# Side-chain swaps in a minibinder against a response regulator receiver domain

The target is a response regulator receiver domain-containing protein from Bacteroidota.

Target sequence, possibly one domain of the protein: MKLPLSTIPIGVLLAEDDQDDRFFFKKAIDALTFQIQFKAVEDGQELMEYLLGNSAMLPNVLFLDYNMPRKNGFECLLAIKLNPKLQALPVIIYSTYVHEEIAELLYENGAHLYIRKTEFAELKNLLNTILTQIAENKFVRPPREKFIFSFLKA

Starting minibinder: QSEIEENKARLEELYEVIKVFAKLGYISQEDLEEFQEIQKDVLEGKLPDSEEIKKFLKPFVRKLVAALRKRRRENQ

A model of the two together, with the target as the first chain:
Amino acid sequence: MKLPLSTIPIGVLLAEDDQDDRFFFKKAIDALTFQIQFKAVEDGQELMEYLLGNSAMLPNVLFLDYNMPRKNGFECLLAIKLNPKLQALPVIIYSTYVHEEIAELLYENGAHLYIRKTEFAELKNLLNTILTQIAENKFVRPPREKFIFSFLKA
Amino acid sequence: QSEIEENKARLEELYEVIKVFAKLGYISQEDLEEFQEIQKDVLEGKLPDSEEIKKFLKPFVRKLVAALRKRRRENQ
Repeated sequence: MKLPLSTIPIGVLLAEDDQDDRFFFKKAIDALTFQIQFKAVEDGQELMEYLLGNSAMLPNVLFLDYNMPRKNGFECLLAIKLNPKLQALPVIIYSTYVHEEIAELLYENGAHLYIRKTEFAELKNLLNTILTQIAENKFVRPPREKFIFSFLKA
Repeated sequence: QSEIEENKARLEELYEVIKVFAKLGYISQEDLEEFQEIQKDVLEGKLPDSEEIKKFLKPFVRKLVAALRKRRRENQ
């Protein structure tokens, strides 16, 4: 049975300093069948300027690269979750490495998911899963034991 | 060798968090210096066992989690 698609565009924001990773992510977005309003920002300052300038109409989800230079993903996450106008934004940490110690800190600071950067096919499936949950109003913050995303789940 | 690279990244990522909390006054200068000694040992190859690194990191992670919880209460 085919799930109904939203007629309202799903807002996806990516914060990523690496041009190749931004391009790779955009290609995965473009391969999906959802109606998506996609925006990419290149550093933490641009991210915060964008969010504060659009606080009345936030994206549905932020994918945040942990390792952005100068103002890293943890600093950005803290700033977002401290701000009452921004704190409702689901923040997914999308990182080259996934470490349990960092996962504890990210979860305590309100991150929604912690995901290792992956290959194109897996990224496409990940995005399809998440955007389906958003479209169905089922995208909720998981318990700690499901915080680190596993690509091996059906 | 890829385990060494992952441990270096683990410590760099934690160091960024520790710097933020040191700036905010939740982590002492002595804690920061102790962490930097662990970083130095890992970079020099003196502490290659990931499980030993995790044991040394556990008190720091505990302090950082406590600091995060304290900060959230202060912002409510």

None of these binders has been made or assayed; all structures and binding effects are predictions.

## E13K

What happens when E13K reverses a charge in the binder's first helix?

The variant is predicted to bind more weakly than the starting design, which remains the baseline. Binder E13 lies against target Y66 and I102, makes a backbone hydrogen bond with Y66 and hydrogen bonds to H99. With lysine, no reliable bound arrangement emerges. This site probably needs a hydrogen bond acceptor, which lysine's side chain lacks.

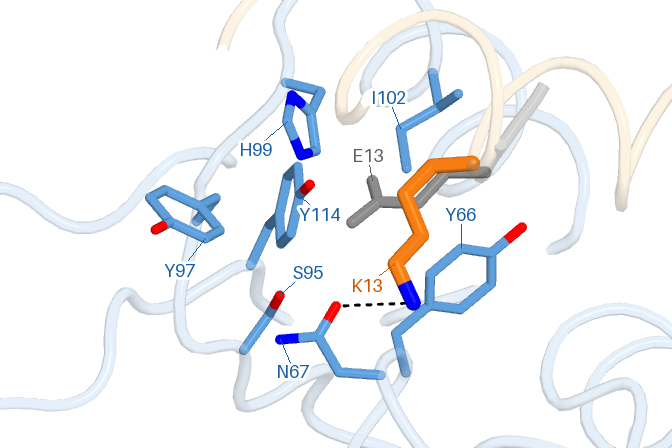
E13K, with the old side chain in gray, the new one in orange and target residues including Y66, H99 and I102 in blue. Throughout, dashed lines are the polar contacts of just the one model drawn; only those that persist from model to model count as bonds in the text.

## L14K + V17W

How does helix 1 respond to a charge and a bulky ring, L14K + V17W?

Predicted affinity falls sharply, and both swaps are dropped. In the baseline, L14 rests on target E101 and I102, and V17 on target F74 and L105. The variant cannot be placed with confidence. Burying lysine or crowding in tryptophan could each disrupt this largely nonpolar patch, but their effects cannot be separated here.

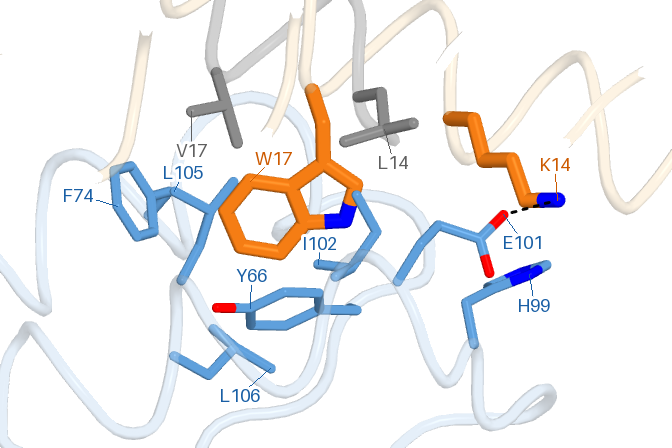
L14K + V17W near target F74, E101, I102 and L105.

## E16Q + K54E

Does it matter if E16Q + K54E removes an acid from helix 1 and adds one to helix 3?

The prediction is about level, so the baseline stays. Binder position 16 grazes target N72, and as glutamine also Y66, while binder position 54 only brushes target E101 in either form. Both seem too peripheral to matter much. Binder E6 loses its backbone hydrogen bond with target H99 and its salt bridge to R116, at no evident net cost.

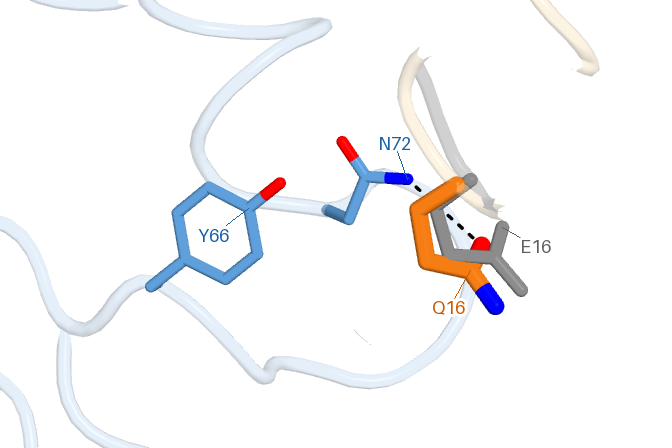
E16Q beside target Y66 and N72.

## R72K

What comes of trading one positive side chain for another with R72K in helix 3?

Predicted binding is essentially unchanged, and arginine stays. Binder R72 skims target E108 and N109, while lysine skims only E108, and binder E6 loses its salt bridge to target R116. Keeping the charge at such a light contact plausibly explains the tolerance.

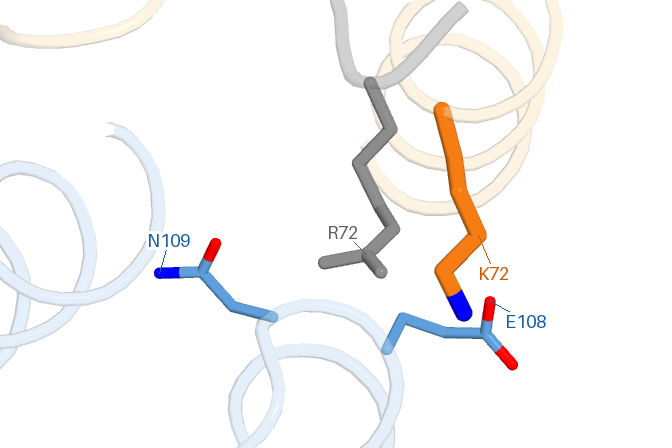
R72K beside target E108 and N109.

## V20I

What does one extra carbon in helix 1, V20I, do?

This variant comes out ahead in the prediction and becomes the baseline. Valine and isoleucine both sit against target E75, so the contacts offer no clear explanation. The larger side chain may cover the nonpolar part of that glutamate more fully.

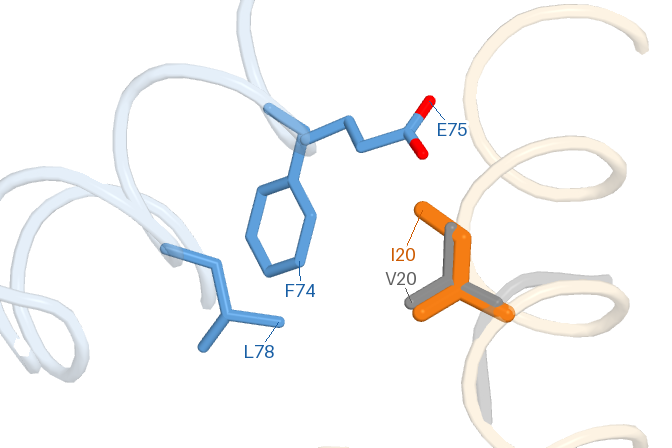
V20I with target F74, E75 and L78.

## R10V

How does the binder fare when R10V puts a short, nonpolar residue in helix 1?

The result is a predicted loss, and R10 is retained. Arginine leans on target H99 and forms a salt bridge with E101; valine keeps only the H99 contact. Losing the charge pair is a likely cause, though other contacts shift too. Binder E6 lets go of target Y97 and R116, and binder V17 of target L105, while binder V65 meets target E104.

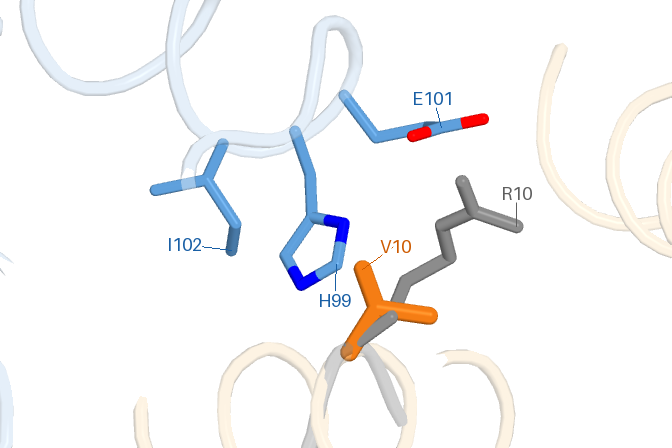
R10V near target H99, E101 and I102.

## V61H

What follows when V61H brings a polar ring into helix 3?

The variant falls far behind in the prediction and is discarded. Binder V61 nestles against target E101 and E104, whereas the histidine version yields no dependable complex. Although those neighbors are acidic, the space between the chains may suit only a compact, nonpolar group.

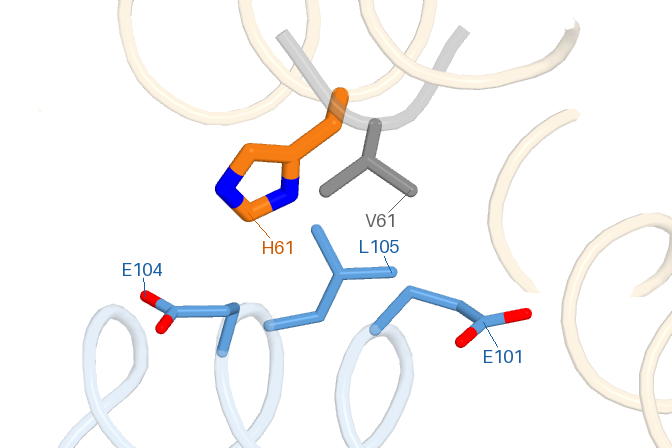
V61H with target E101, E104 and L105.

## R71Y

What is the effect of an aromatic ring late in helix 3, R71Y?

Predicted affinity rises markedly, and Y71 joins I20 in the baseline. Arginine contacts target L82, but tyrosine reaches both L78 and L82. A broad ring probably covers these leucines better than a flexible, charged chain. Meanwhile, binder R10 settles against target E101, and binder R72 gains contact with target L82 while giving up a salt bridge to E108.

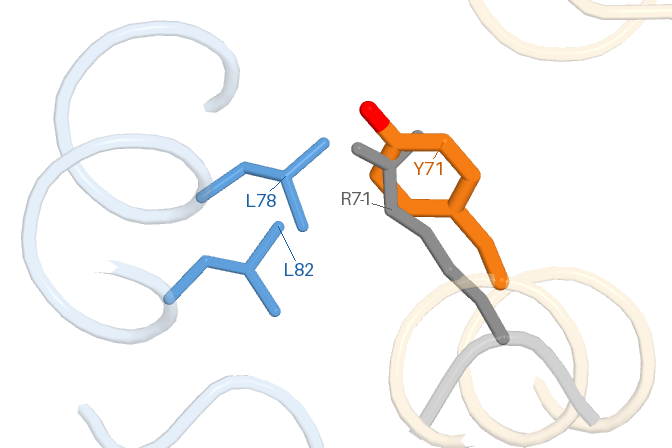
R71Y beside target L78 and L82.

## V17T

Threonine is close to valine in shape, so does V17T make a difference?

It brings a large predicted loss, and valine stays. Binder V17 sits on target F74 and L105, and with threonine the binder's placement becomes uncertain. Since size hardly changes, the likely problem is a hydroxyl buried against nonpolar residues without a hydrogen bond partner.

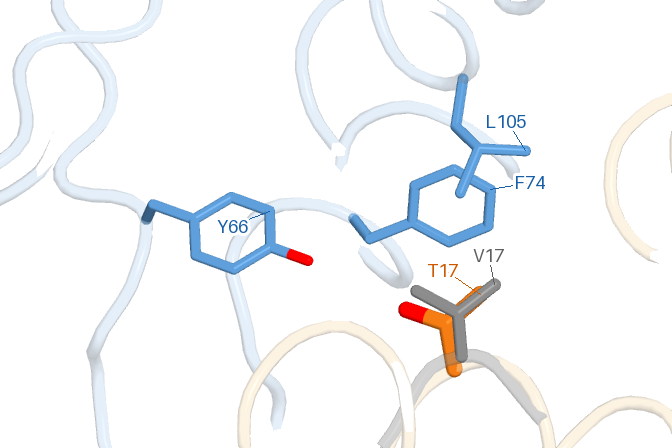
V17T overlaid on the baseline's pose, near target Y66, F74 and L105.

## I27V

What happens when I27V trims a side chain in a binder loop?

Predicted affinity holds about steady, and the swap is not kept. Neither residue makes lasting contact with the target, so the missing carbon presumably leaves the interface alone.

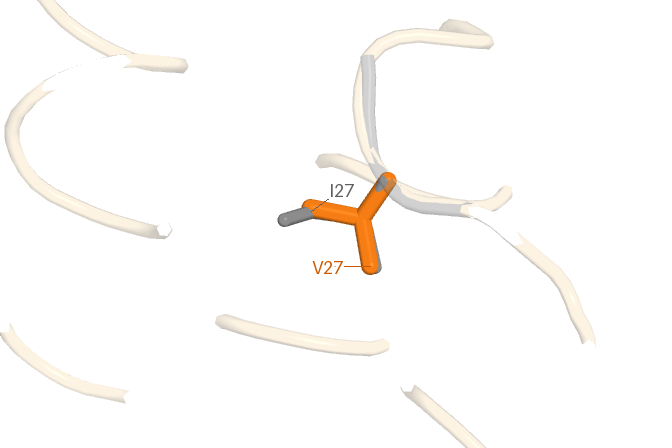
I27V, with no target residue close enough to be drawn.

## K54E

How does the charge reversal K54E behave on its own?

It roughly ties with the baseline in the prediction, so K54 remains. Either side chain only brushes target E101, apparently too lightly for charge to count. Binder R10 loses some packing against that same glutamate without an evident penalty.

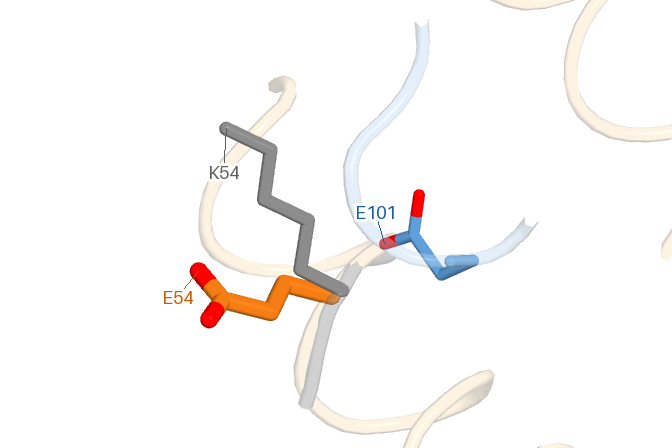
K54E near target E101.

## L14A

What if L14A keeps this helix 1 position nonpolar but makes it smaller?

The variant is predicted to bind far more weakly and is set aside. Binder L14 fits against target E101 and I102; with alanine, no trustworthy binding geometry is found. The shorter side chain probably leaves a cavity, suggesting that this position needs bulk as well as nonpolar character.

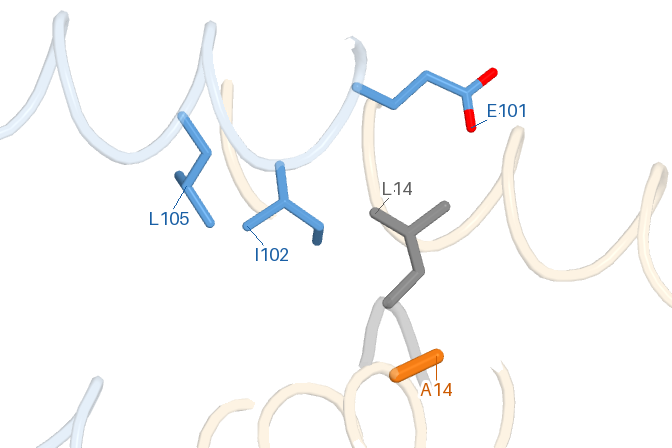
L14A with target E101, I102 and L105.

## L57M

How does a longer, more flexible side chain in helix 3, L57M, compare?

It comes out behind in the prediction, so leucine is kept. In this baseline L57 only grazes target E101, and methionine presses more closely on it. However, binder V61 loses contact with target E104, and binder E6 loses its backbone hydrogen bond with target H99. The closer local fit may come at the expense of the wider interface.

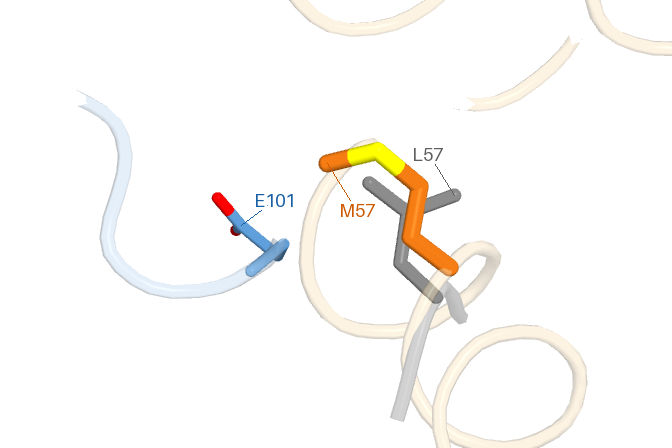
L57M beside target E101.

## L68K

What does L68K do by placing a positive charge near target E108?

Predicted affinity drops steeply, and the baseline stands. Binder L68, in helix 3, touches target F74 as well as E108 and N109. The lysine variant has no well-defined bound position. Partly burying a charge beside phenylalanine probably costs more than the nearby acid can repay.

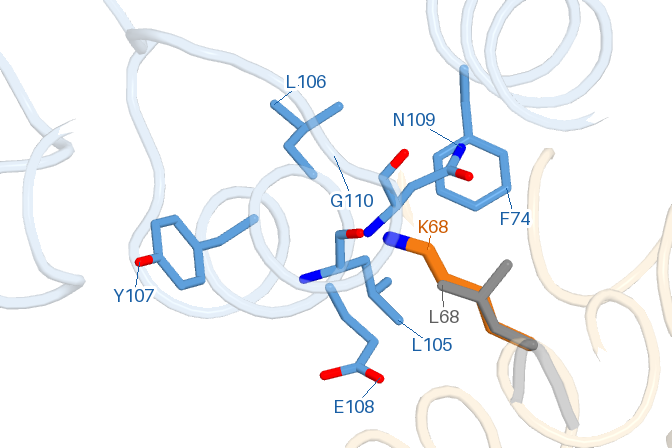
L68K overlaid on the baseline's pose, near target F74, L105, E108 and N109.

## Q76M

Does Q76M, at the binder's last residue, change anything?

There is no appreciable predicted change, and glutamine stays. Q76 skims target L82, and methionine adds only a glancing contact with target Q87. A loose chain end probably buries too little surface to matter.

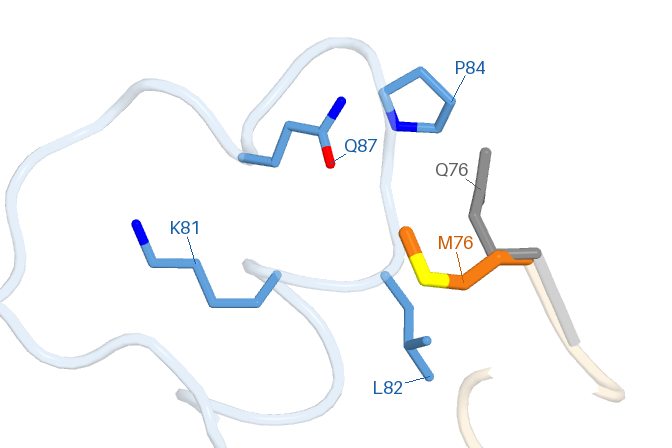
Q76M near target L82 and Q87.

## R72E

What happens when R72E makes this helix 3 position acidic?

A heavy predicted loss follows, so arginine is retained. In this baseline R72 lies against target L82 and N109 and hydrogen bonds to the backbone of E108. Glutamate keeps only the L82 contact, and binder A9 and E13 lose their packing on target Y97 and Y66, respectively. Given that lysine is tolerated on the starting design, repulsion from target E108 is a reasonable explanation.

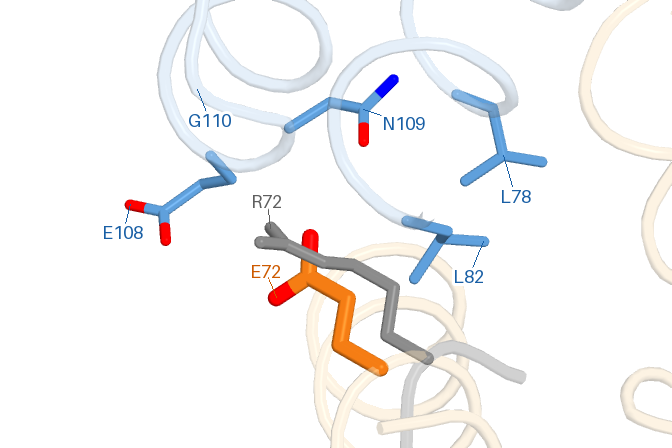
R72E with target L82, E108 and N109.

## K19E + P48T

What results from K19E + P48T, in helix 1 and a loop?

The prediction hardly moves, and neither swap is adopted. Neither position holds a steady contact with the target, before or after. Elsewhere, binder E16 gains a hydrogen bond to target N72 while binder R72 loses its bond to the backbone of target E108, changes that may be minor or may offset each other.

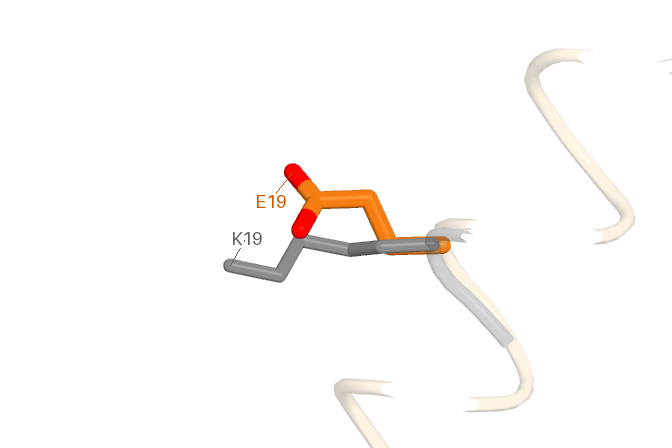
K19E, with no target residue near enough to appear.

## E6D + V65K

How does E6D + V65K fare, shortening an acid in helix 1 and adding a positive charge to helix 3?

The variant is predicted to bind more tightly, and both swaps enter the baseline. Binder D6 keeps the backbone hydrogen bond with target H99 and replaces glutamate's packing there with a further hydrogen bond. At binder position 65, valine's contact with target E108 gives way to a salt bridge from lysine to target E104. Either new interaction could help, but neither swap is tested alone.

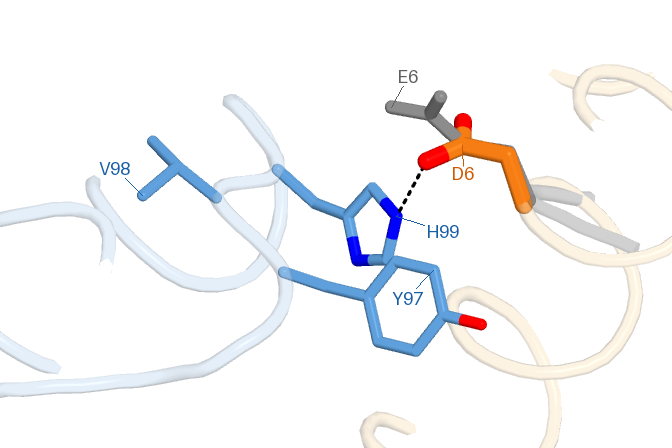
E6D beside target Y97, V98 and H99.

## The final design and what this target wants

The best design carries E6D + V20I + V65K + R71Y. It comes out far ahead of the start in the prediction, and its interface is modelled with confidence.

Final sequence: QSEIEDNKARLEELYEVIKIFAKLGYISQEDLEEFQEIQKDVLEGKLPDSEEIKKFLKPFVRKLKAALRKYRRENQ

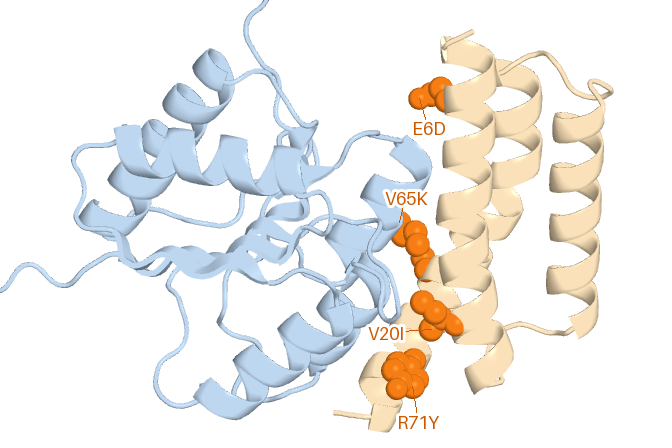
The final complex, with the target in pale blue, the binder in pale orange and the side chains from E6D + V20I + V65K + R71Y as orange spheres.

The predictions favor a nonpolar core spread over binder helices 1 and 3. Binder L14 supplies bulk against target I102, binder V17 covers target F74 and L105, and binder L68 lies by target E108 and N109. Compact valine suits binder position 61, and leucine is preferred to methionine at 57. The favored additions are isoleucine at binder position 20, against target E75, and especially tyrosine at 71, over target L78 and L82.

Around that core, the predictions favor matched polar groups. Binder E13 hydrogen bonds with target Y66, N67 and H99, while positive residues at binder positions 10 and 72 lie near target E101 and E108, respectively. Binder D6 and K65, facing target H99 and E104, are supported only as a pair.

The predictions argue against polar or charged groups in the core, even beside target acids, and against shrinking binder L14, removing the charge of R10 or reversing that of E13 or R72. The swaps tried at binder positions 16, 19, 27, 48, 54 and 76, at or beyond the rim of the interface, make little predicted difference.